# Reading a nanobody interface, change by change

The target is an RNA-binding protein from a Flavobacteriaceae bacterium, possibly just one domain of it.

Target sequence: MSKRKFDIQKLSEVITEFSNQKQINPGLYNVRISEIWKNTMGKNILAYTEKVSLKKDKLYVKIKSSALKEELRFGESKITKLLNENIGSNSIKQIVFY

Starting nanobody: QVQLQESGGGLVQAGGSLRLSCAASGRTSDISASGWFRQAPGKEREFVAAVVVITGRAYYADSVKGRFTISRDNAKNTVFLQMNSLKPEDTAVYYCAGGETVLGVRRESKWNYWGKGTQVTVSS

Here is the predicted structure of the unmutated complex.
Amino acid sequence: MSKRKFDIQKLSEVITEFSNQKQINPGLYNVRISEIWKNTMGKNILAYTEKVSLKKDKLYVKIKSSALKEELRFGESKITKLLNENIGSNSIKQIVFY
Amino acid sequence: QVQLQESGGGLVQAGGSLRLSCAASGRTSDISASGWFRQAPGKEREFVAAVVVITGRAYYADSVKGRFTISRDNAKNTVFLQMNSLKPEDTAVYYCAGGETVLGVRRESKWNYWGKGTQVTVSS
């Protein structure tokens, strides 16, 4: 079997499996949400991110910089939209920065 | 590396408008903030405006608030500065800047990449 079937055409299938795993294994789902955060927000914001956890429809993100928290709160709507696009569903309705 | 190229400078009468553009090329994924600084003859380069890429939040120097608008087209890696109600004291070389951090955007030292500048001259 070719690795090519995981390269381009499998992204939506990976996201679908990711969502299904939420219902079966919540701990593994949170690990995959952390990867979505990393890939969406980039390394500069990731360097200040201590924890990412999705509980129901709220994404809890611990940020170790008060200045960055205020910056990210300002853009919550845009960040939520970007995260949901990369997830492939409207799983997140609100982000809580603490 | 990142290369920045400004355009849109020129001569305009007081009260007029100009729109500056800055196209980014190269490793543009390193850019977390885009900004504009300016330097008048005999003066230090000063902050004008900045926009944070991921949030879209804009920052302005007090002297340009309400008159200038910064915006960014993320798909084209291009930042714009719309300058309205121009005054003679806005005369300067305007520099596009790209930064790898979103913190301290008003400080010149936080910016990693710089364009060559474009002249804006506002006549009385």

The site is mostly helical. It combines the target's nonpolar M41, I45, A67, L68, L72, F74 and L82 with polar N44, acidic E71 and basic K78. The nanobody approaches mainly through its CDR2 and CDR3 loops. Numbering runs sequentially along each chain rather than following an antibody scheme.

All structures and outcomes here are computed, and none has been measured. Each mutant is built on the current lead, initially the starting nanobody, and compared with it.

## 1. V53S+T55L+R57S

In the binder's CDR2, V53 hydrogen-bonds through its backbone to target K78. T55 hydrogen-bonds to target E71 and rests against L72 and G75, while R57 forms a salt bridge with E71 and lies against F74. Would this mutant be a stronger or weaker candidate?

Prediction: Much weaker, with no reliable bound arrangement. Losing two partners of E71 may be responsible, though the three changes cannot be separated.

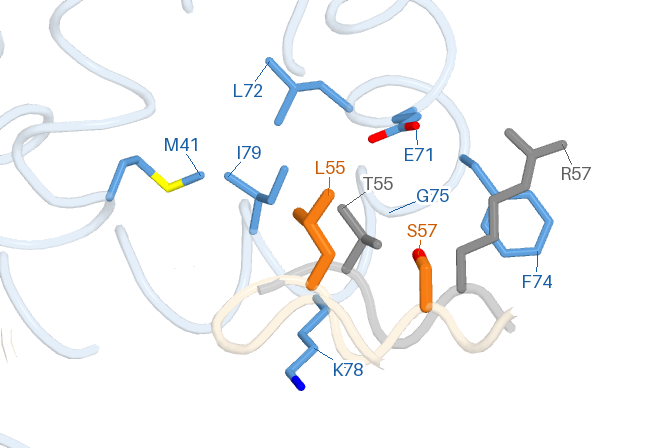
T55L and R57S near target E71, L72 and F74, with old side chains gray, new ones orange and target residues blue. The close-ups each come from a single predicted structure, whose polar contacts are dashed; only those that persist from model to model count as bonds in the text.

## 2. D30W

Binder D30, in CDR1, only grazes target K43. What would you anticipate from a tryptophan here?

Prediction: Essentially no change. W30 finds no lasting contact, suggesting that this position lies outside the working interface. The lead keeps D30.

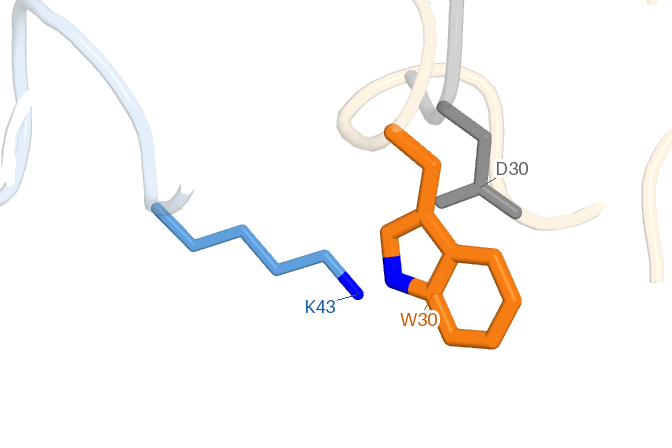
D30W beside target K43.

## 3. I54Y

Binder I54, in CDR2, nestles against target M41 and L82. Is tyrosine worth trying?

Prediction: Probably not; binding falls sharply, and no convincing complex emerges. This greasy patch may lack room for a large ring with a polar tip.

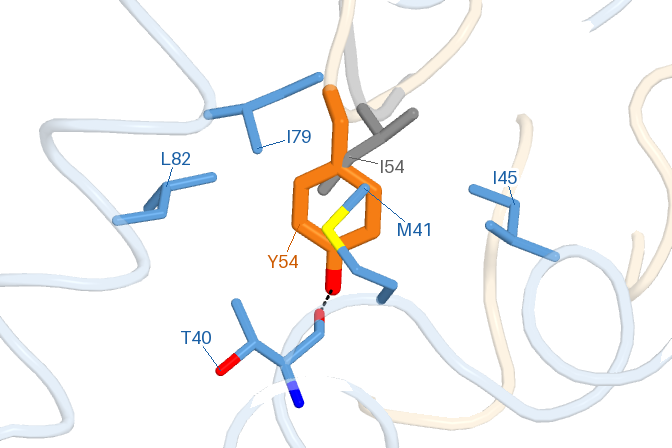
I54Y among target M41, I45 and L82.

## 4. S32R+R107I+W111Y

Binder S32, in CDR1, brushes target N44, while R107 and W111 in CDR3 have no regular target partner. Would these changes help the nanobody or hinder it?

Prediction: Neither; binding stays about the same, so the lead stands. R32 skims target T40, M41 and G42, and I107 and Y111 stay unengaged. Binder V102 gains contact with target I45, without evident benefit.

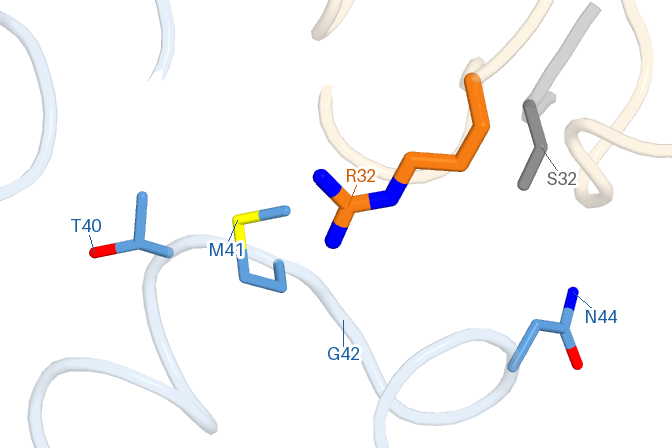
S32R near target T40, M41, G42 and N44.

## 5. S32N+Y59D+L103R

Besides the peripheral S32, this alters binder Y59 in CDR2, which hydrogen-bonds to target E71, and L103 in CDR3, which leans on target A67. Could you order it without fear of losing binding?

Prediction: No, binding likely drops steeply. The mutant has no dependable placement. An aspartate could repel E71, and an arginine could suit nonpolar A67 poorly, but this mutant cannot distinguish the two.

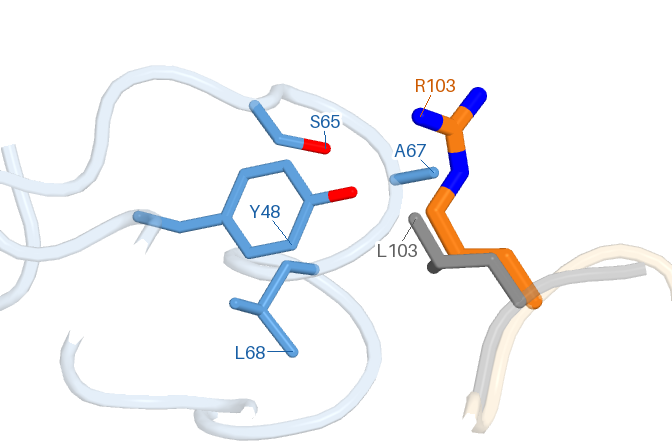
L103R, overlaid on the lead's pose, near target S65, A67 and L68.

## 6. T55P

Binder T55 hydrogen-bonds to target E71 while fitting against E71, L72 and G75. Does proline make a stronger or weaker candidate?

Prediction: Far weaker, with no trustworthy docking. Proline removes both the hydroxyl and the backbone NH and restricts the loop's shape, any of which could matter.

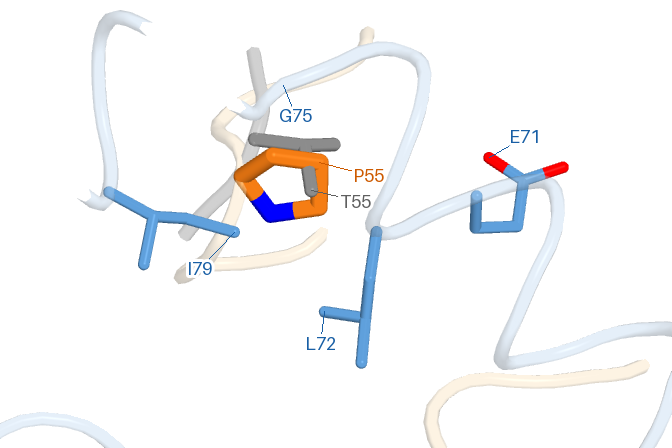
T55P beside target E71, L72 and G75.

## 7. L103R

Here the binder's leucine against target A67 is replaced on its own. What outcome would you expect?

Prediction: A large decline, with the nanobody's position left uncertain. A long, charged side chain probably fits this nonpolar spot badly. This change alone could account for mutant 5, which therefore says little about its other two changes.

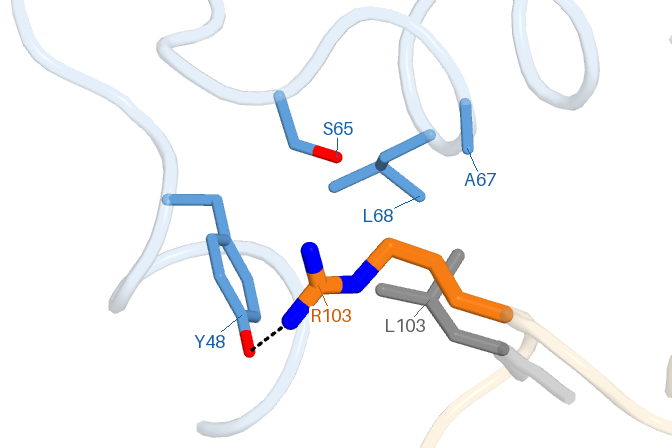
L103R near target Y48, A67 and L68.

## 8. S32T+R57T+L103V

Binder S32 lightly meets target N44, R57 engages E71 and F74, and L103 touches A67. Are three β-branched replacements worthwhile?

Prediction: Probably not; binding falls a long way, and no clear binding mode appears. T57 and V103 may be too short to reach their partners, though neither is tested alone.

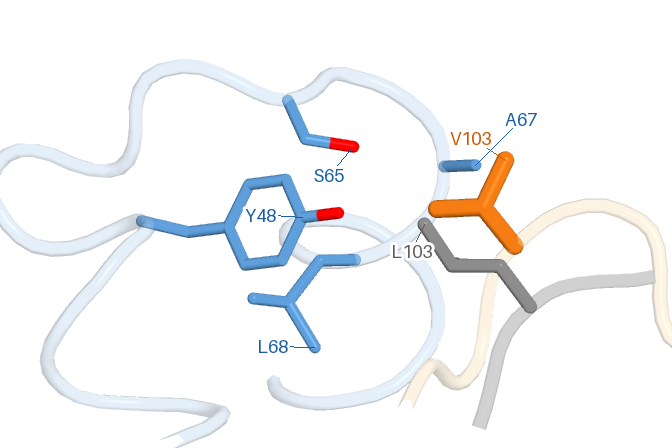
L103V near target S65, A67 and L68.

## 9. T55A

This trims the binder threonine that hydrogen-bonds to target E71 and sits against L72 and G75. Would alanine be better or worse?

Prediction: Much worse; the complex is no longer modelled with confidence. Alanine should neither crowd the site nor kink the loop, so threonine's own hydroxyl and shape appear to matter.

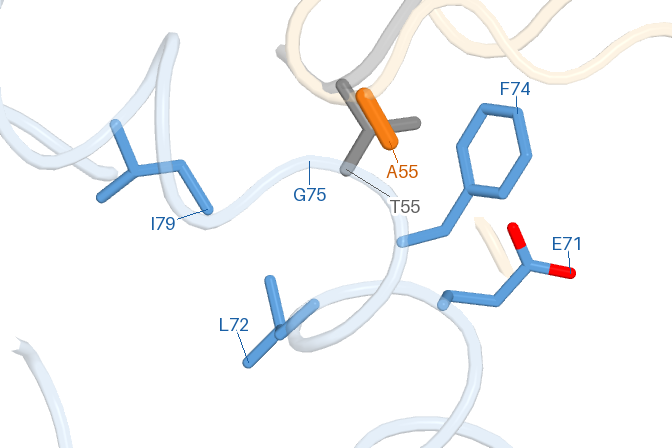
T55A beside target E71, L72 and G75.

## 10. I54Y+R57Y+L103V

Binder I54 contacts target M41 and L82, R57 contacts E71 and F74, and L103 contacts A67. Is this combination safe to order?

Prediction: No, binding likely suffers heavily, and no credible arrangement is found. I54Y did as much by itself, so the other changes cannot be judged.

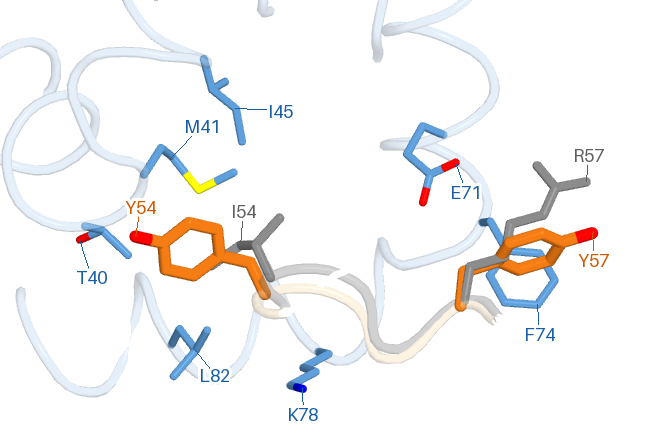
I54Y and R57Y, overlaid on the lead's pose, near target M41, L82, E71 and F74.

## 11. G56D

Binder G56, in CDR2, has no side chain and only just reaches target K78. Would aspartate give a stronger or weaker candidate?

Prediction: Stronger. D56 lies against K78 and forms a salt bridge with it, so the gain plausibly comes from pairing opposite charges. This mutant becomes the current lead.

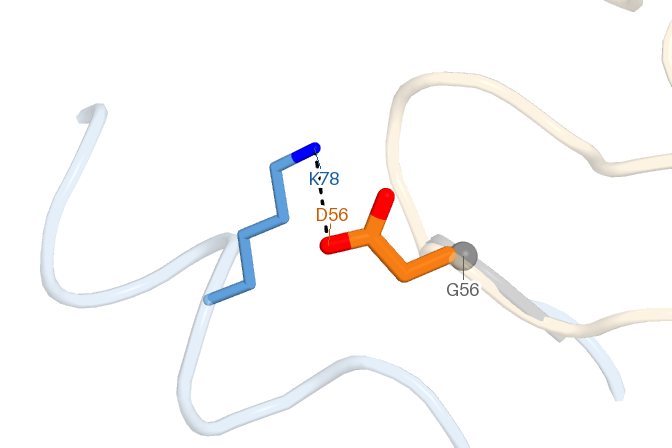
G56D beside target K78.

## 12. I54L+D56H+T101I

In the current lead, I54 touches target M41, D56 pairs with K78, and T101 in CDR3 grazes N44. What would you anticipate from changing all three?

Prediction: A steep decline, without a well-defined complex. Histidine gives up the negative charge facing K78, and leucine reshapes the contact with M41, but their shares of the loss are unknown.

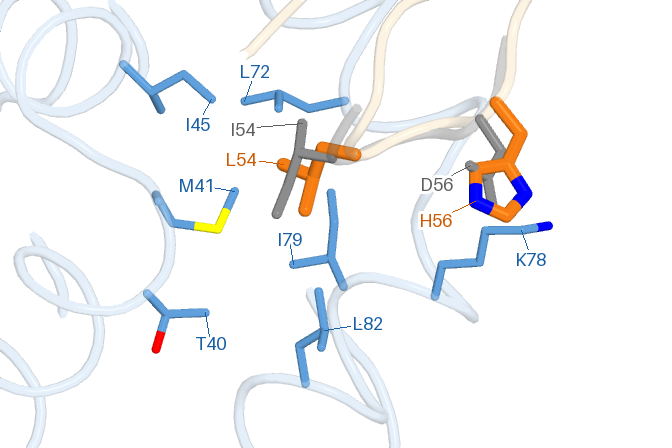
I54L and D56H near target M41, K78 and L82.

## 13. I54T+T101Y+L103F

Binder I54 rests on target M41, T101 skims N44, and L103 now meets both A67 and L68. Is this set worth making?

Prediction: Probably not; a major loss is expected, and the docking is unreliable. Threonine makes a greasy contact more polar, while two new rings could crowd CDR3. Either might contribute.

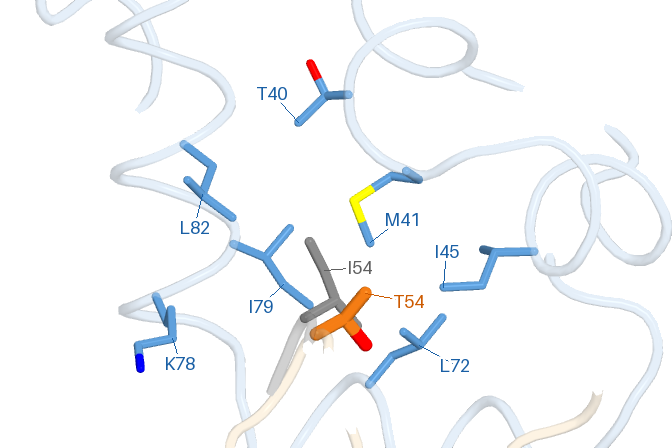
I54T among target M41, I45 and L82.

## 14. T55W+R57W+Y59R

All three binder residues make polar contacts with target E71; T55 also touches G75, and R57 touches F74. Would the replacements bind better or worse?

Prediction: Far worse, with no secure placement. Arginine could in principle pair with E71, but two tryptophans may be too bulky against this helix.

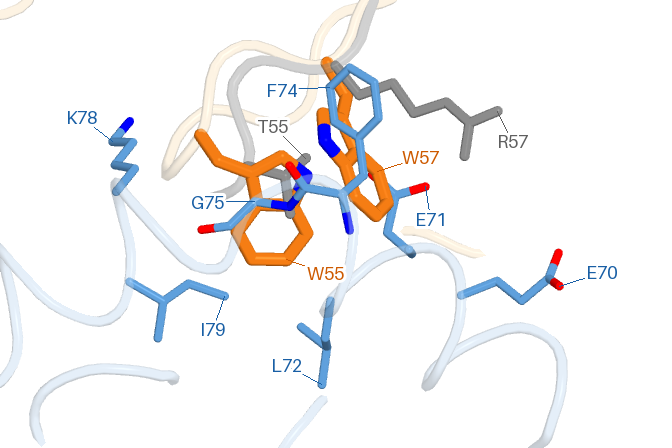
T55W and R57W, overlaid on the lead's pose, near target E71, F74 and G75.

## 15. T101V

Binder T101 makes only glancing contact with target N44, and valine swaps its hydroxyl for a methyl. Can you order this without risking binding?

Prediction: No, binding likely drops. V101 still grazes N44. Binder V102 gains contact with target L68, while binder V52 loses contact with E71. A small repositioning may be involved, but the contacts offer no clear explanation.

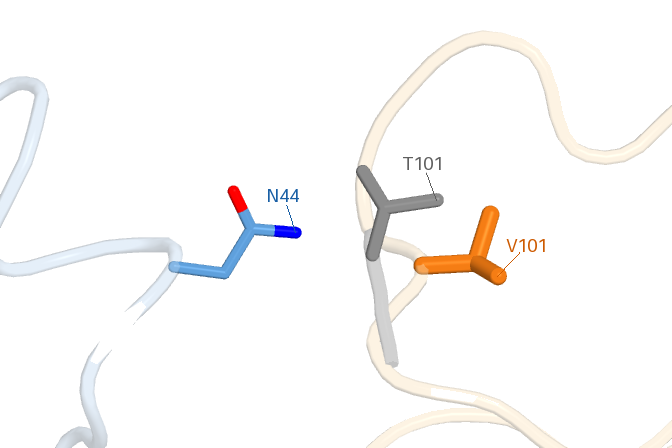
T101V beside target N44.

## 16. R57H

Binder R57 forms a salt bridge with target E71 and lies against both E71 and F74. Is histidine the stronger or weaker choice?

Prediction: Stronger. H57 trades the salt bridge for a hydrogen bond to E71 and still touches both residues, while binder T55 regains contact with target L72. A compact polar ring may fit here better than flexible arginine. The current lead now carries G56D+R57H.

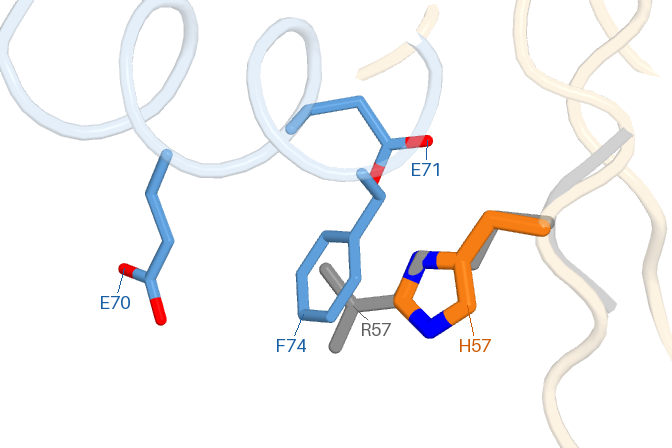
R57H near target E70, E71 and F74.

## 17. S32D+A58L+Y59K

In this lead, S32 hydrogen-bonds to target N44, A58 in CDR2 has no consistent target contact, and Y59 touches and hydrogen-bonds to E71. What outcome would you expect?

Prediction: An improvement, and all three changes join the current lead. D32 keeps the bond to N44, L58 stays unengaged, and K59 forms a salt bridge with E71. That charge pair is a plausible source of the gain, but no mutant isolates it.

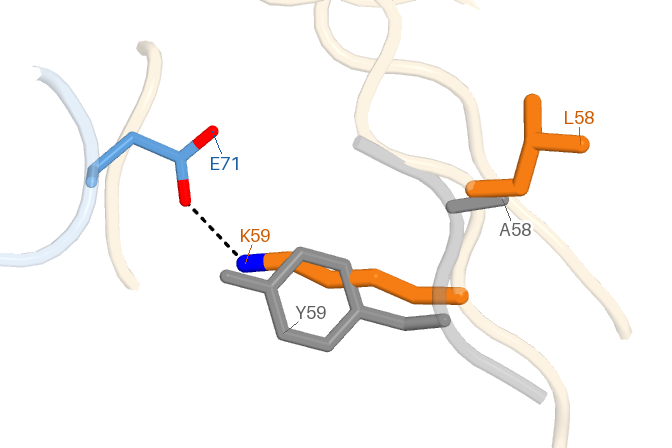
Y59K and A58L, with target E71.

## 18. H57V

Binder H57 hydrogen-bonds to target E71 and lies against E71 and F74. Is valine worth a try?

Prediction: Probably not; binding falls sharply. V57 keeps only F74, and binder V52 and T55 also lose hold of E71. Binder D30 gains a salt bridge to target K43, and D32 moves against N44, without making up the loss. Position 57 seems to help hold the neighboring residues on E71, which nonpolar valine cannot do.

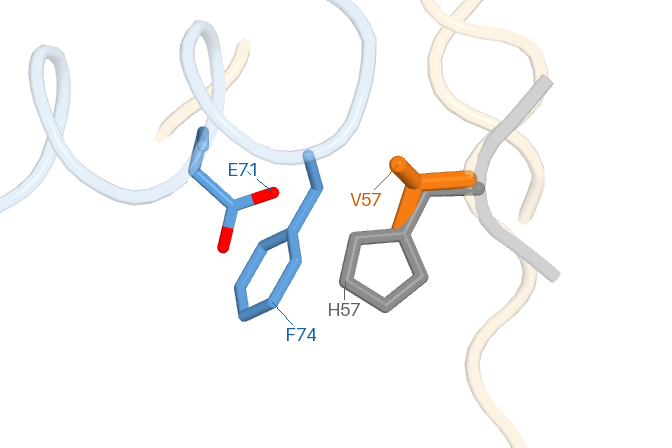
H57V beside target E71 and F74.

## 19. V53W+T55H+H57R

Binder V53 bonds through its backbone to target K78. T55 and H57 both hydrogen-bond to E71, with T55 touching L72 and G75, and H57 touching F74. Would this mutant be better or worse?

Prediction: Much worse, and the nanobody shifts. W53 takes up target M41 and L82, while binder I54 moves from M41 to E71 and L72. H55 hydrogen-bonds to E71 and touches F74, but R57 retains only F74. Binder V102 replaces V52 against E71, and D56 no longer lies against K78. The larger side chains may push CDR2 out of register, though no single change can be blamed.

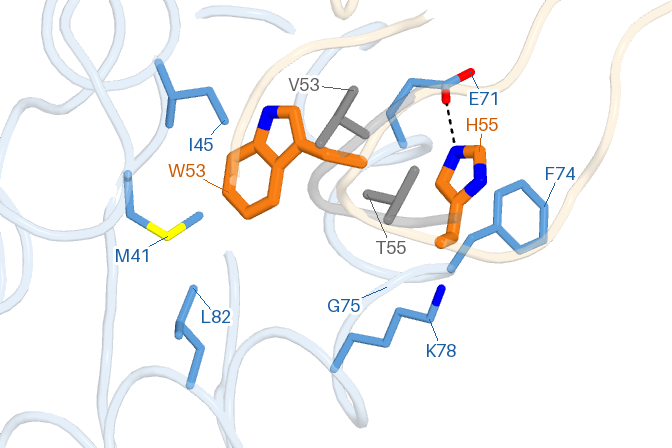
T55H and V53W near target M41, E71, F74 and L82.

## What this target wants

The best design overall is mutant 17, carrying S32D+G56D+R57H+A58L+Y59K. It is predicted to bind far better than the starting nanobody, with a confidently modelled interface.

Final sequence: QVQLQESGGGLVQAGGSLRLSCAASGRTSDIDASGWFRQAPGKEREFVAAVVVITDHLKYADSVKGRFTISRDNAKNTVFLQMNSLKPEDTAVYYCAGGETVLGVRRESKWNYWGKGTQVTVSS

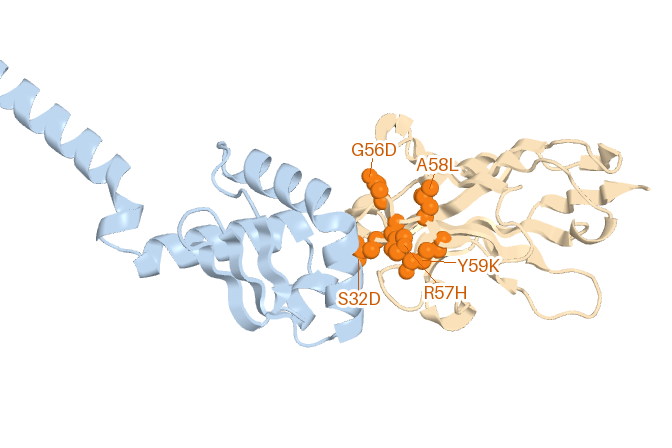
The final complex, with the target pale blue, the binder pale orange and side chains that differ from the start as orange spheres.

The predictions favor a CDR2 that surrounds target E71 with polar partners: threonine at binder position 55, histidine at 57, where the ring also meets F74, and lysine at 59, though that was tested only in combination. Binder V52 rests against the same glutamate. Target K78 favors an aspartate at binder 56, alongside the backbone bond from V53.

On either side, the models favor medium-sized aliphatic residues, with binder I54 against target M41 and L103 against A67 and L68, supported by V102 against I45. Target N44 hydrogen-bonds to binder D32 and the backbone of E100. Binder positions 30, 32, 107 and 111 appear more forgiving.

The predictions argue against tyrosine at 54, alanine or proline at 55, valine at 57 or 101, and arginine at 103. Several bulky replacements at once also fare poorly, suggesting that this site rewards well-placed charges and hydrogen bonds more than added size.